# Swapping side chains on a minibinder for an ANTAR domain protein

Our target was an ANTAR domain-containing protein from Streptomycetaceae.

Target sequence: MNGPQEEARLAVRRARQRLTEDAAALMAASGEAAEIGMETRAEELRRAVLVAWSTGVAPEDIAQDAGVELRVIRGWAVPGRTRPGS

Starting binder: SEDFEILLSHLLPLFSEGLTKESVESLRELLSQFPPSAPIRLMSDFVEYLYRRYFGEEEEEERRRRR

The two are predicted to dock like this:
């Protein structure tokens, strides 16, 4: 496709890979430290997803790169449809 | 591991959508369906930590009332 879209897809894949590589080690830490670390990696992924969304990458491709269901991508990209616990 | 990555994909939405007792219980059940391995045990322990942190006081109160 175009260069910015390809760069955004690579960024999503890298963020997911970092999360996957770090997750077991983060979960082996104390509970609070594991929670903070996992939240940090999830936020990095979410930010990369939002960039890919804004550059026009197809949501299905974003979901594939992020390794999450399409509904999750749509929830992140469309404010107010899904939000942190209340 | 492929199993671990599948389970991660179910865990991730909880950090953005918010934790509910139902969502954490569903993840506990899903984890029980996979063969135990070191990474899966770590994730199970982490999910149990989340359950206790966010719903543990509620569970203790319910247990005391049943006595």
């Amino acid at each position: 496709m175009n260069g910015p879209q390809e760069e955004a897809r690579l960024a999503v894949r890298r963020a997911r890979q970092r999360l996957t590589e770090d997750a077991a080690a983060l979960m082996a830490a104390s509970g609070e430290a594991a929670e903070i670390g996992m939240e940090t990696r999830a936020e990095e992924l979410r930010r990369a997803v939002l960039v890919a969304w804004s550059t026009g990458v197809a949501p299905e491709d974003i979901a594939q790169d992020a390794g999450v269901e399409l509904r999750v991508i749509r929830g992140w990209a469309v404010p107010g449809r899904t939000r942190p616990g209340s | 591991s492929e199993d671990f990555e599948i389970l991660l994909s179910h865990l991730l939405p909880l950090f953005s959508e918010g934790l509910t007792k139902e969502s954490v219980e569903s993840l506990r059940e899903l984890l029980s369906q996979f063969p135990p391995s070191a990474p899966i045990r770590l994730m199970s322990d982490f999910v149990e930590y989340l359950y206790r942190r966010y719903f543990g006081e509620e569970e203790e109160e319910e247990r005391r009332r049943r006595r």

Every structure and verdict here came from computation, with no affinity measured.

## F15V/F46L

For F15V/F46L, the predicted binding outlook was far worse than for the template, our best design so far and initially the starting binder. The binder's F15, in helix 1, had rested against target M38, E39 and A42, and its F46, in helix 3, against target M27, A34, E35 and M38. Smaller side chains may have underfilled this surface, but the mutant could not be placed reliably.

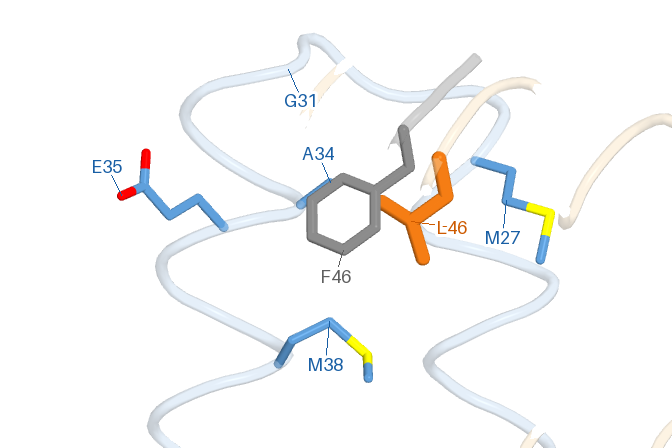
F46L beside target M27, A34, E35 and M38, with the old side chain gray, the new one orange and target residues blue. Throughout, dashed lines are the polar contacts of just the one model drawn; the discussion ignores those that don't recur across predictions.

## F15L/E17D

The F15L/E17D mutant's affinity was estimated to be far below the template's. Besides losing the ring at binder position 15, it shortened E17, a helix 1 residue that had formed a salt bridge with target R71. No dependable model emerged to show which swap mattered.

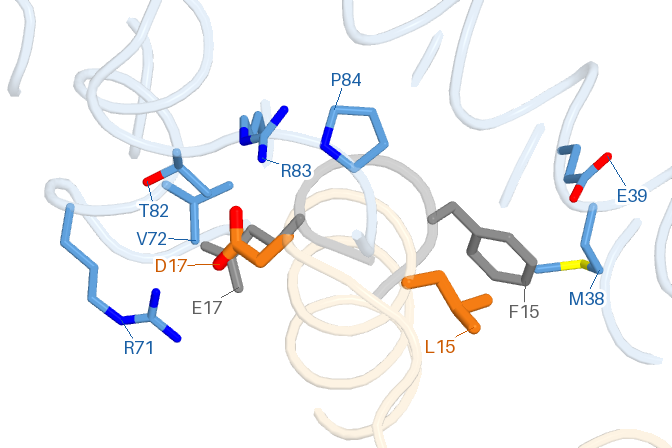
F15L/E17D overlaid on the template's pose, near target M38, E39 and R71.

## F15V/G18Y/Y49L

Next came F15V/G18Y/Y49L, and predicted binding worsened sharply. The binder's loop residue G18 had made no lasting contact, whereas its Y49, in helix 3, had leaned on target G31 and hydrogen-bonded to target E35. Leucine cannot make that side-chain bond, though with the pose unresolved, any of these swaps could have been responsible.

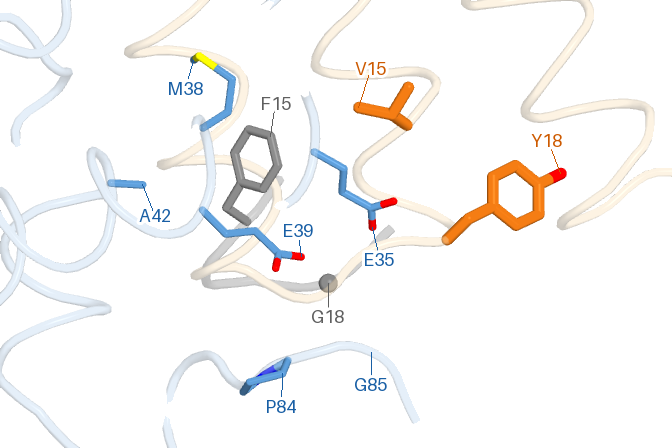
G18Y and F15V overlaid on the template's pose, near target M38, E39, A42 and P84.

## H10R

With H10R installed, we had what was predicted to be a much inferior binder. H10, in binder helix 1, had only grazed target E69. Arginine might have paired with that acid, yet no reliable complex appeared, and the contacts did not explain why.

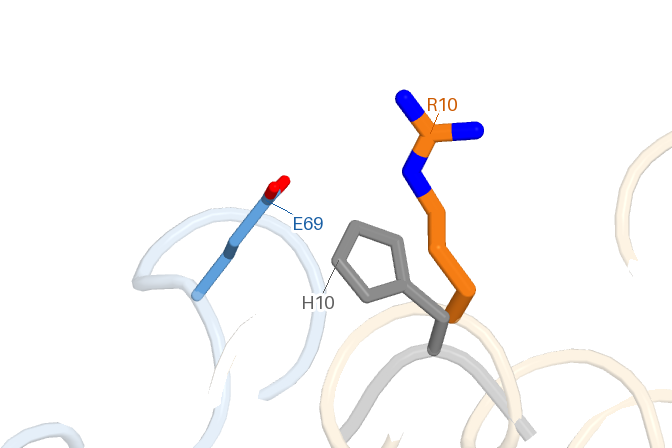
H10R overlaid on the template's pose, beside target E69.

## H10I/F46L

The H10I/F46L swaps greatly decreased the binder's computed affinity and left its placement uncertain. Losing the broad F46 ring against target M27 and M38 was a plausible cause, but changing H10 had already proved costly by itself.

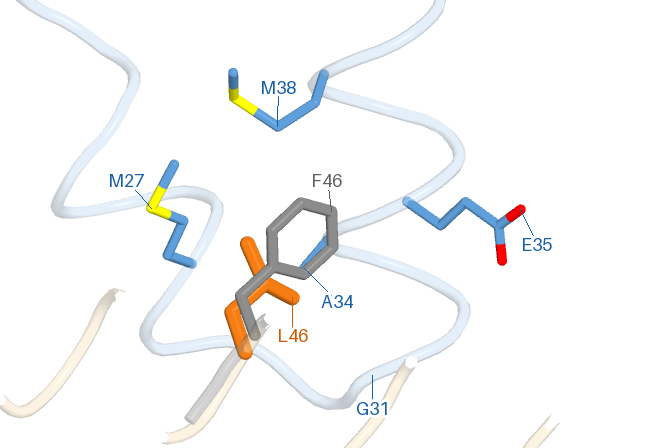
F46L overlaid on the template's pose, facing target M27, E35 and M38.

## F15L

For F15L alone, the predicted outlook was neutral. The binder's leucine kept the contact with target M38 but gave up those with E39 and A42. The ring therefore seemed dispensable when another sizeable hydrophobic group replaced it. The template stayed unchanged.

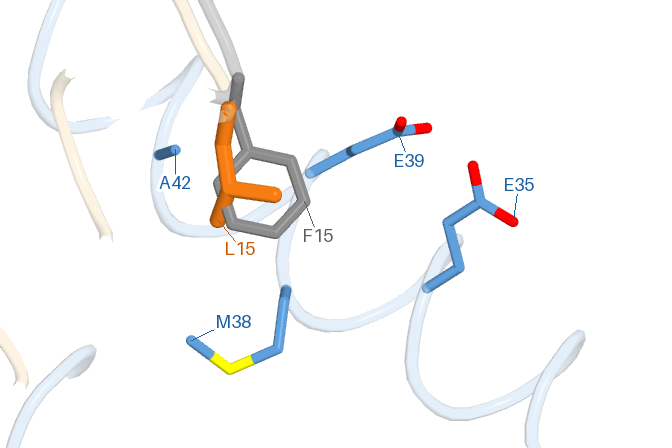
F15L beside target E35, M38, E39 and A42.

## S9L/L50F

We estimated the affinity of S9L/L50F to be much lower than the template's. In binder helix 1, S9 had hydrogen-bonded to target R16 and the backbone of target G67; in helix 3, L50 had lain against target E35. Losing the hydroxyl or adding bulk could each have hurt, and there was no trustworthy pose to consult.

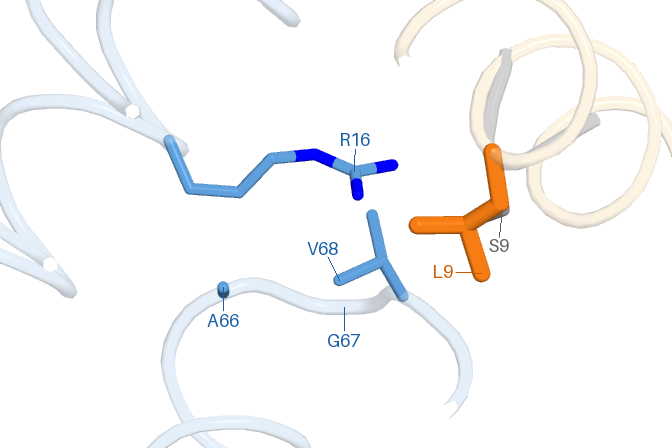
S9L overlaid on the template's pose, near target R16, G67 and V68.

## P39Q

Then came P39Q, and modelled binding deteriorated badly, with no settled pose. P39, in binder helix 3, had no persistent contact with the target, so the interface offered no explanation. Perhaps proline's rigidity helped shape the binder itself.

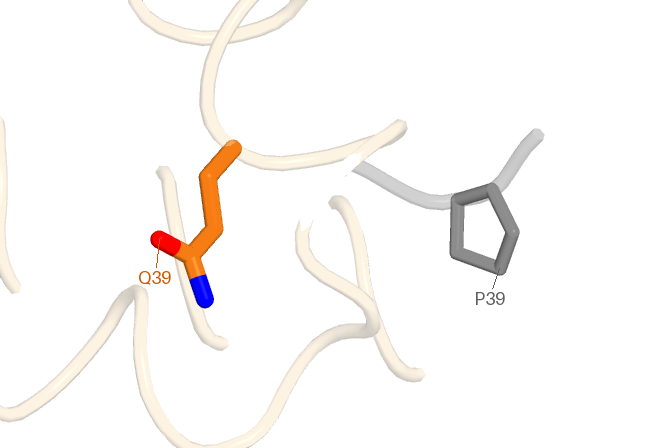
P39Q overlaid on the template's pose, with no target residue close enough to draw.

## S16A/E17D/S37T

With S16A/E17D/S37T in place, the mutant was predicted to be a roughly equivalent binder. In binder helix 1, A16 lost serine's hydrogen bond to target W76 but still sat against it, and D17 preserved the salt bridge to target R71. Loop position 37 stayed clear of the target. We kept the template, having seen that aspartate could be tolerated at 17.

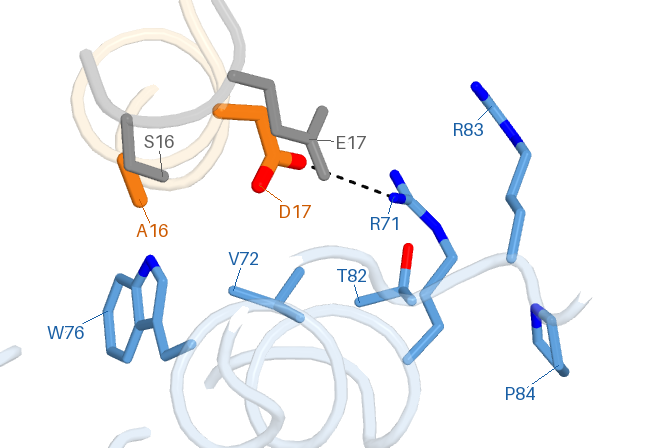
E17D and S16A near target R71, V72 and W76.

## L12A/F15L/Y54H

The L12A/F15L/Y54H swaps increased the binder's predicted affinity, and this mutant became the template. In helix 1, L12 had nestled against target L19, A42 and V68, whereas alanine merely brushed L19 and A42. Binder L15 contacted target M38 and E39, and H54, in helix 3, kept tyrosine's hydrogen bond to target E35.

Neighbouring contacts shifted too. Binder S16 bonded to the backbone of target A42, and binder E17 left target R71 for W76, while binder L8 lost target L19 and binder Y49 lost its bond to target E35. Smaller side chains may have let helix 1 settle differently, but no single swap could claim the gain.

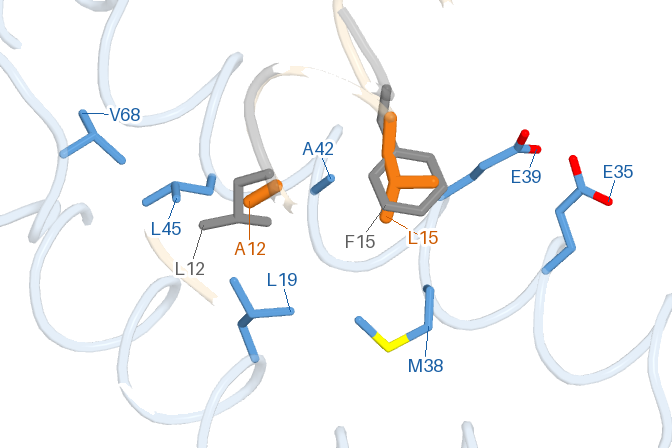
F15L and L12A near target L19, M38, E39, A42 and V68.

## F4N/F46K/Y49F

The computed binding outlook for F4N/F46K/Y49F was strongly negative. Binder F4, in helix 1, had covered target A23, A24 and M27, and binder F46 also lay on M27. Polar replacements probably suited this hydrophobic patch poorly. Y49F additionally removed the hydroxyl, where tyrosine now bonded to the backbone of target E32. No credible pose remained.

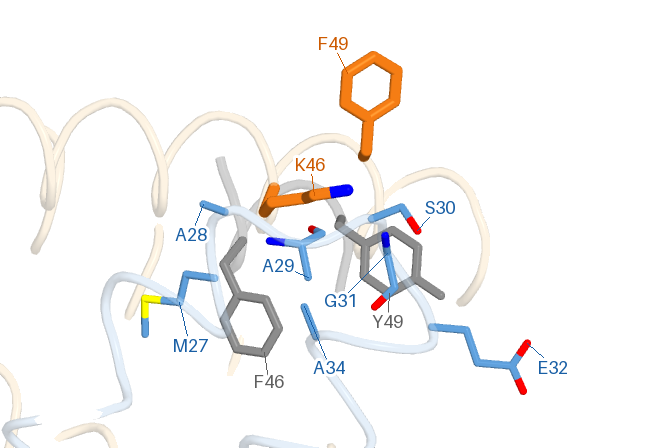
F46K and Y49F overlaid on the template's pose, near target M27, G31 and E32.

## L15H/E17A

The estimated affinity of L15H/E17A fell far short of the template's. Histidine put a polar ring where binder L15 had met target M38 and E39, and alanine removed the acid that had bonded to target W76. Either could have accounted for the lack of a convincing complex.

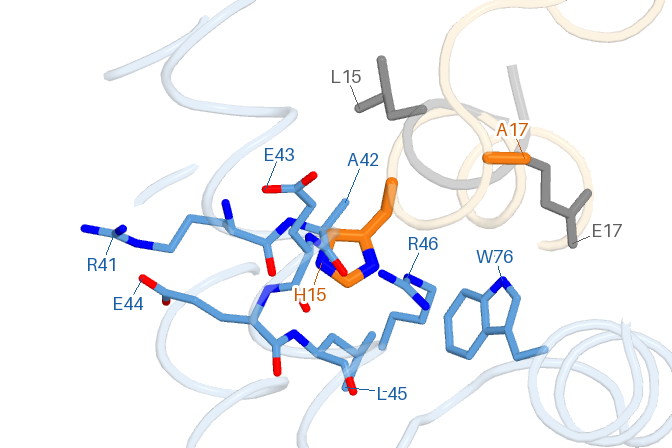
L15H/E17A overlaid on the template's pose, near target A42, R46 and W76.

## P13V

We turned to P13V, and predicted binding improved, giving a new template. Proline in binder helix 1 had touched target V72; valine reached V68 as well. Binder L8 regained target L19, although binder F4 lost target A24 and binder E17 largely slipped off target W76. Valine plausibly fitted the hydrophobic surface better, and it also restored a backbone NH to the helix.

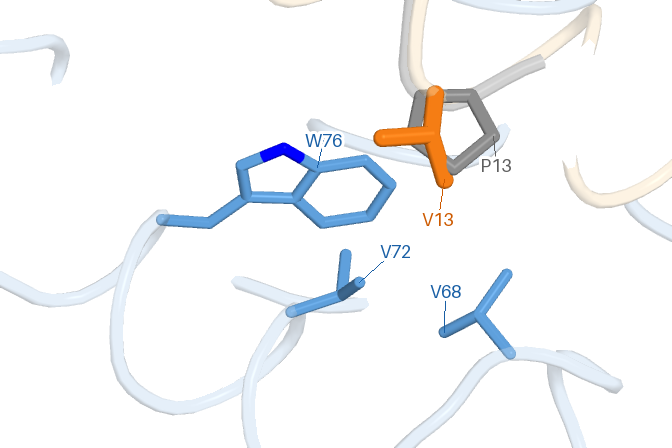
P13V beside target V68, V72 and W76.

## A12L/M43Q/F46L

Carrying A12L/M43Q/F46L, the mutant was expected to be a far poorer binder, and its position was unresolved. Binder position 12 regained bulk near target L19 and A42, while M43 and F46, both resting on target M27 from helix 3, became more polar and smaller respectively. Weaker hydrophobic cover was one possible reason.

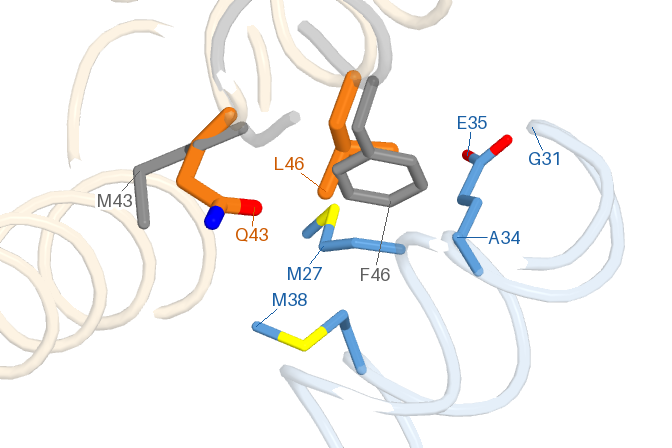
F46L and M43Q near target M27, A34 and M38.

## S16Y

Within the binder, S16Y sharply reduced the predicted affinity. Serine had simply rested on target W76. Tyrosine touched target R46, W76 and R83, with hydrogen bonds to R46 and, through the backbone, R83; binder E5 also gained bonds to target R16 and T20. These richer contacts did not explain the drop, though the ring may have been too bulky for comfortable seating.

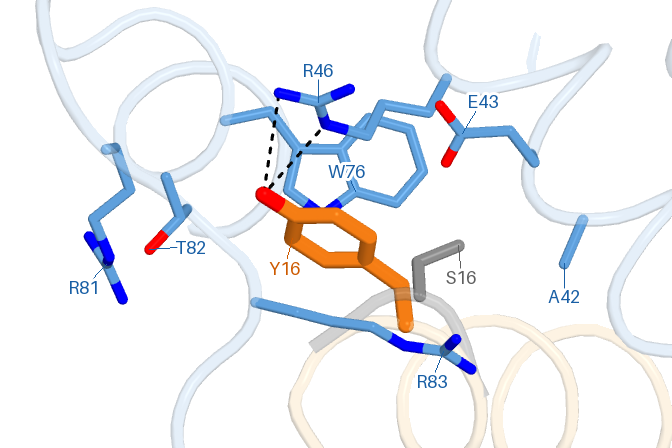
S16Y among target A42, R46, W76 and R83.

## S16A/E17D

For S16A/E17D, the predicted outlook was positive, and both swaps entered the template. Binder A16 tucked against target A42, R46 and W76, and D17 hydrogen-bonded to W76, which glutamate had only skimmed. Further along helix 1, binder E5 gained a salt bridge to target R16 and a hydrogen bond to target T20. Shorter side chains may have allowed a snugger fit. The same pair, with S37T, had been neutral earlier, suggesting that context mattered.

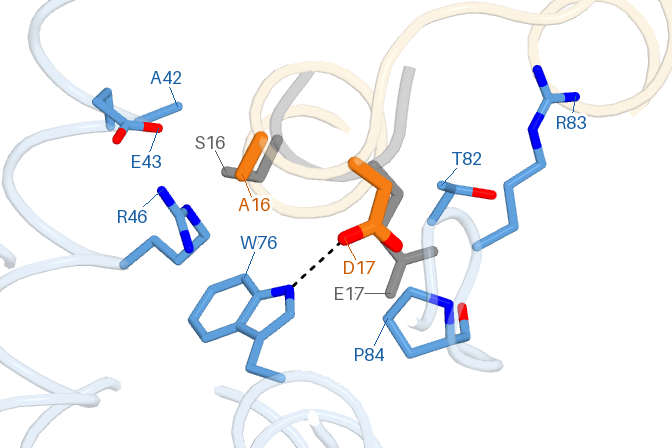
S16A/E17D near target A42, R46 and W76.

## E5D/L31I

The affinity of E5D/L31I was estimated to be close to the template's, which we retained. Binder D5 kept the backbone hydrogen bond with target R16 but lost the salt bridge and the bond to target T20, so those seemed inessential. Position 31, in binder helix 2, made no regular contact before or after.

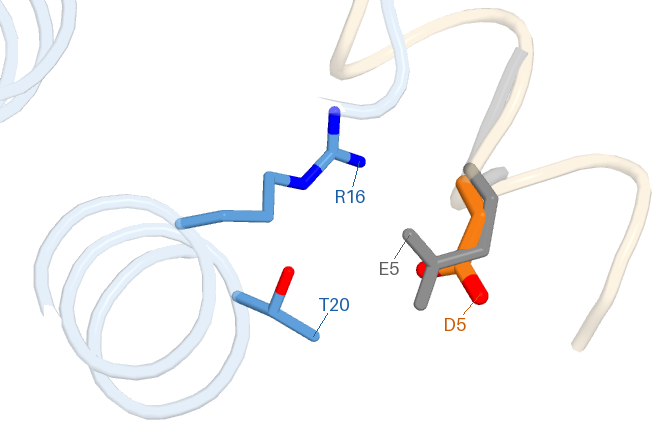
E5D beside target R16 and T20.

## E5A/L15I/F46N

With E5A/L15I/F46N, computed binding worsened severely and no firm pose was found. The binder lost the acid facing target R16, gained a β-branched residue beside target M38, and traded the ring on target M27 for a small amide. That amide looked the poorest chemical match, but it was never tested alone.

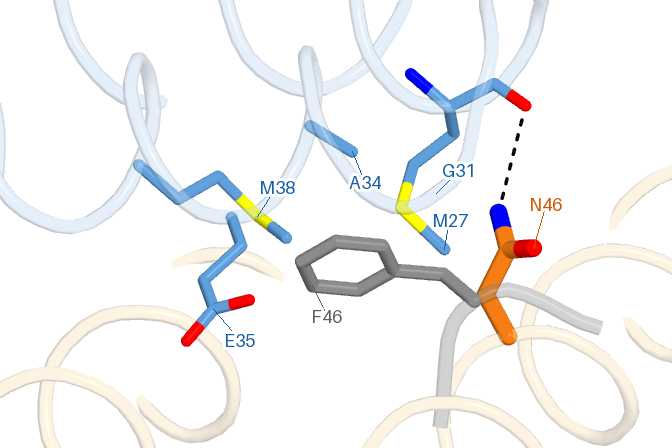
F46N beside target M27, A34, E35 and M38.

## The resulting binder

The best design carried L12A/P13V/F15L/S16A/E17D/Y54H. It had a confidently modelled interface and was predicted to bind far better than the starting binder.

Final sequence: SEDFEILLSHLAVLLADGLTKESVESLRELLSQFPPSAPIRLMSDFVEYLYRRHFGEEEEEERRRRR

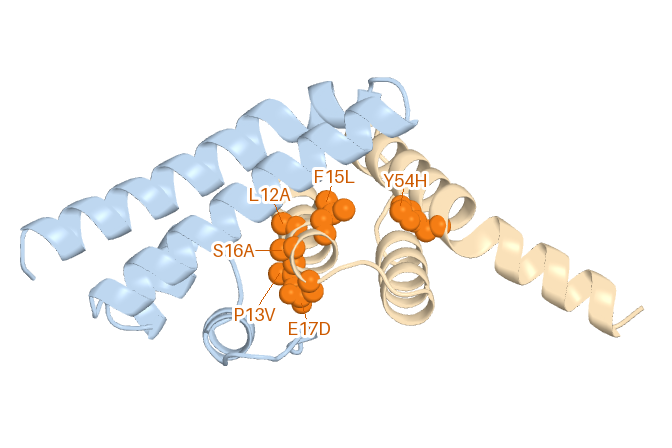
The final complex, with the target pale blue, the binder pale orange and side chains that differ from the start as orange spheres.

## What this target wants

The predictions favored hydrophobic cover on the target's helical face from L19 to M38, supplied by binder F4, L8, L11, L15, L42, M43 and F46. Every mutant that replaced F46 fared far worse, although each carried other swaps too.

Along binder helix 1, the models preferred compact side chains: valine at 13 against target V72 and, as parts of combined swaps, alanine at 12, alanine at 16 against target A42, R46 and W76, and aspartate at 17 bonding to W76. At 15, leucine or phenylalanine served, while valine, isoleucine and histidine appeared only in poorly rated mutants.

Polar partners completed the modelled interface. Binder S9 bonded to target R16 and G67, binder Y49 to the backbone of target E32, and binder R53 and H54 to target E35, with either acid tolerated at binder position 5. The predictions argued against tyrosine at binder position 16, arginine at 10 and glutamine at 39, and against judging a swap by its contacts alone.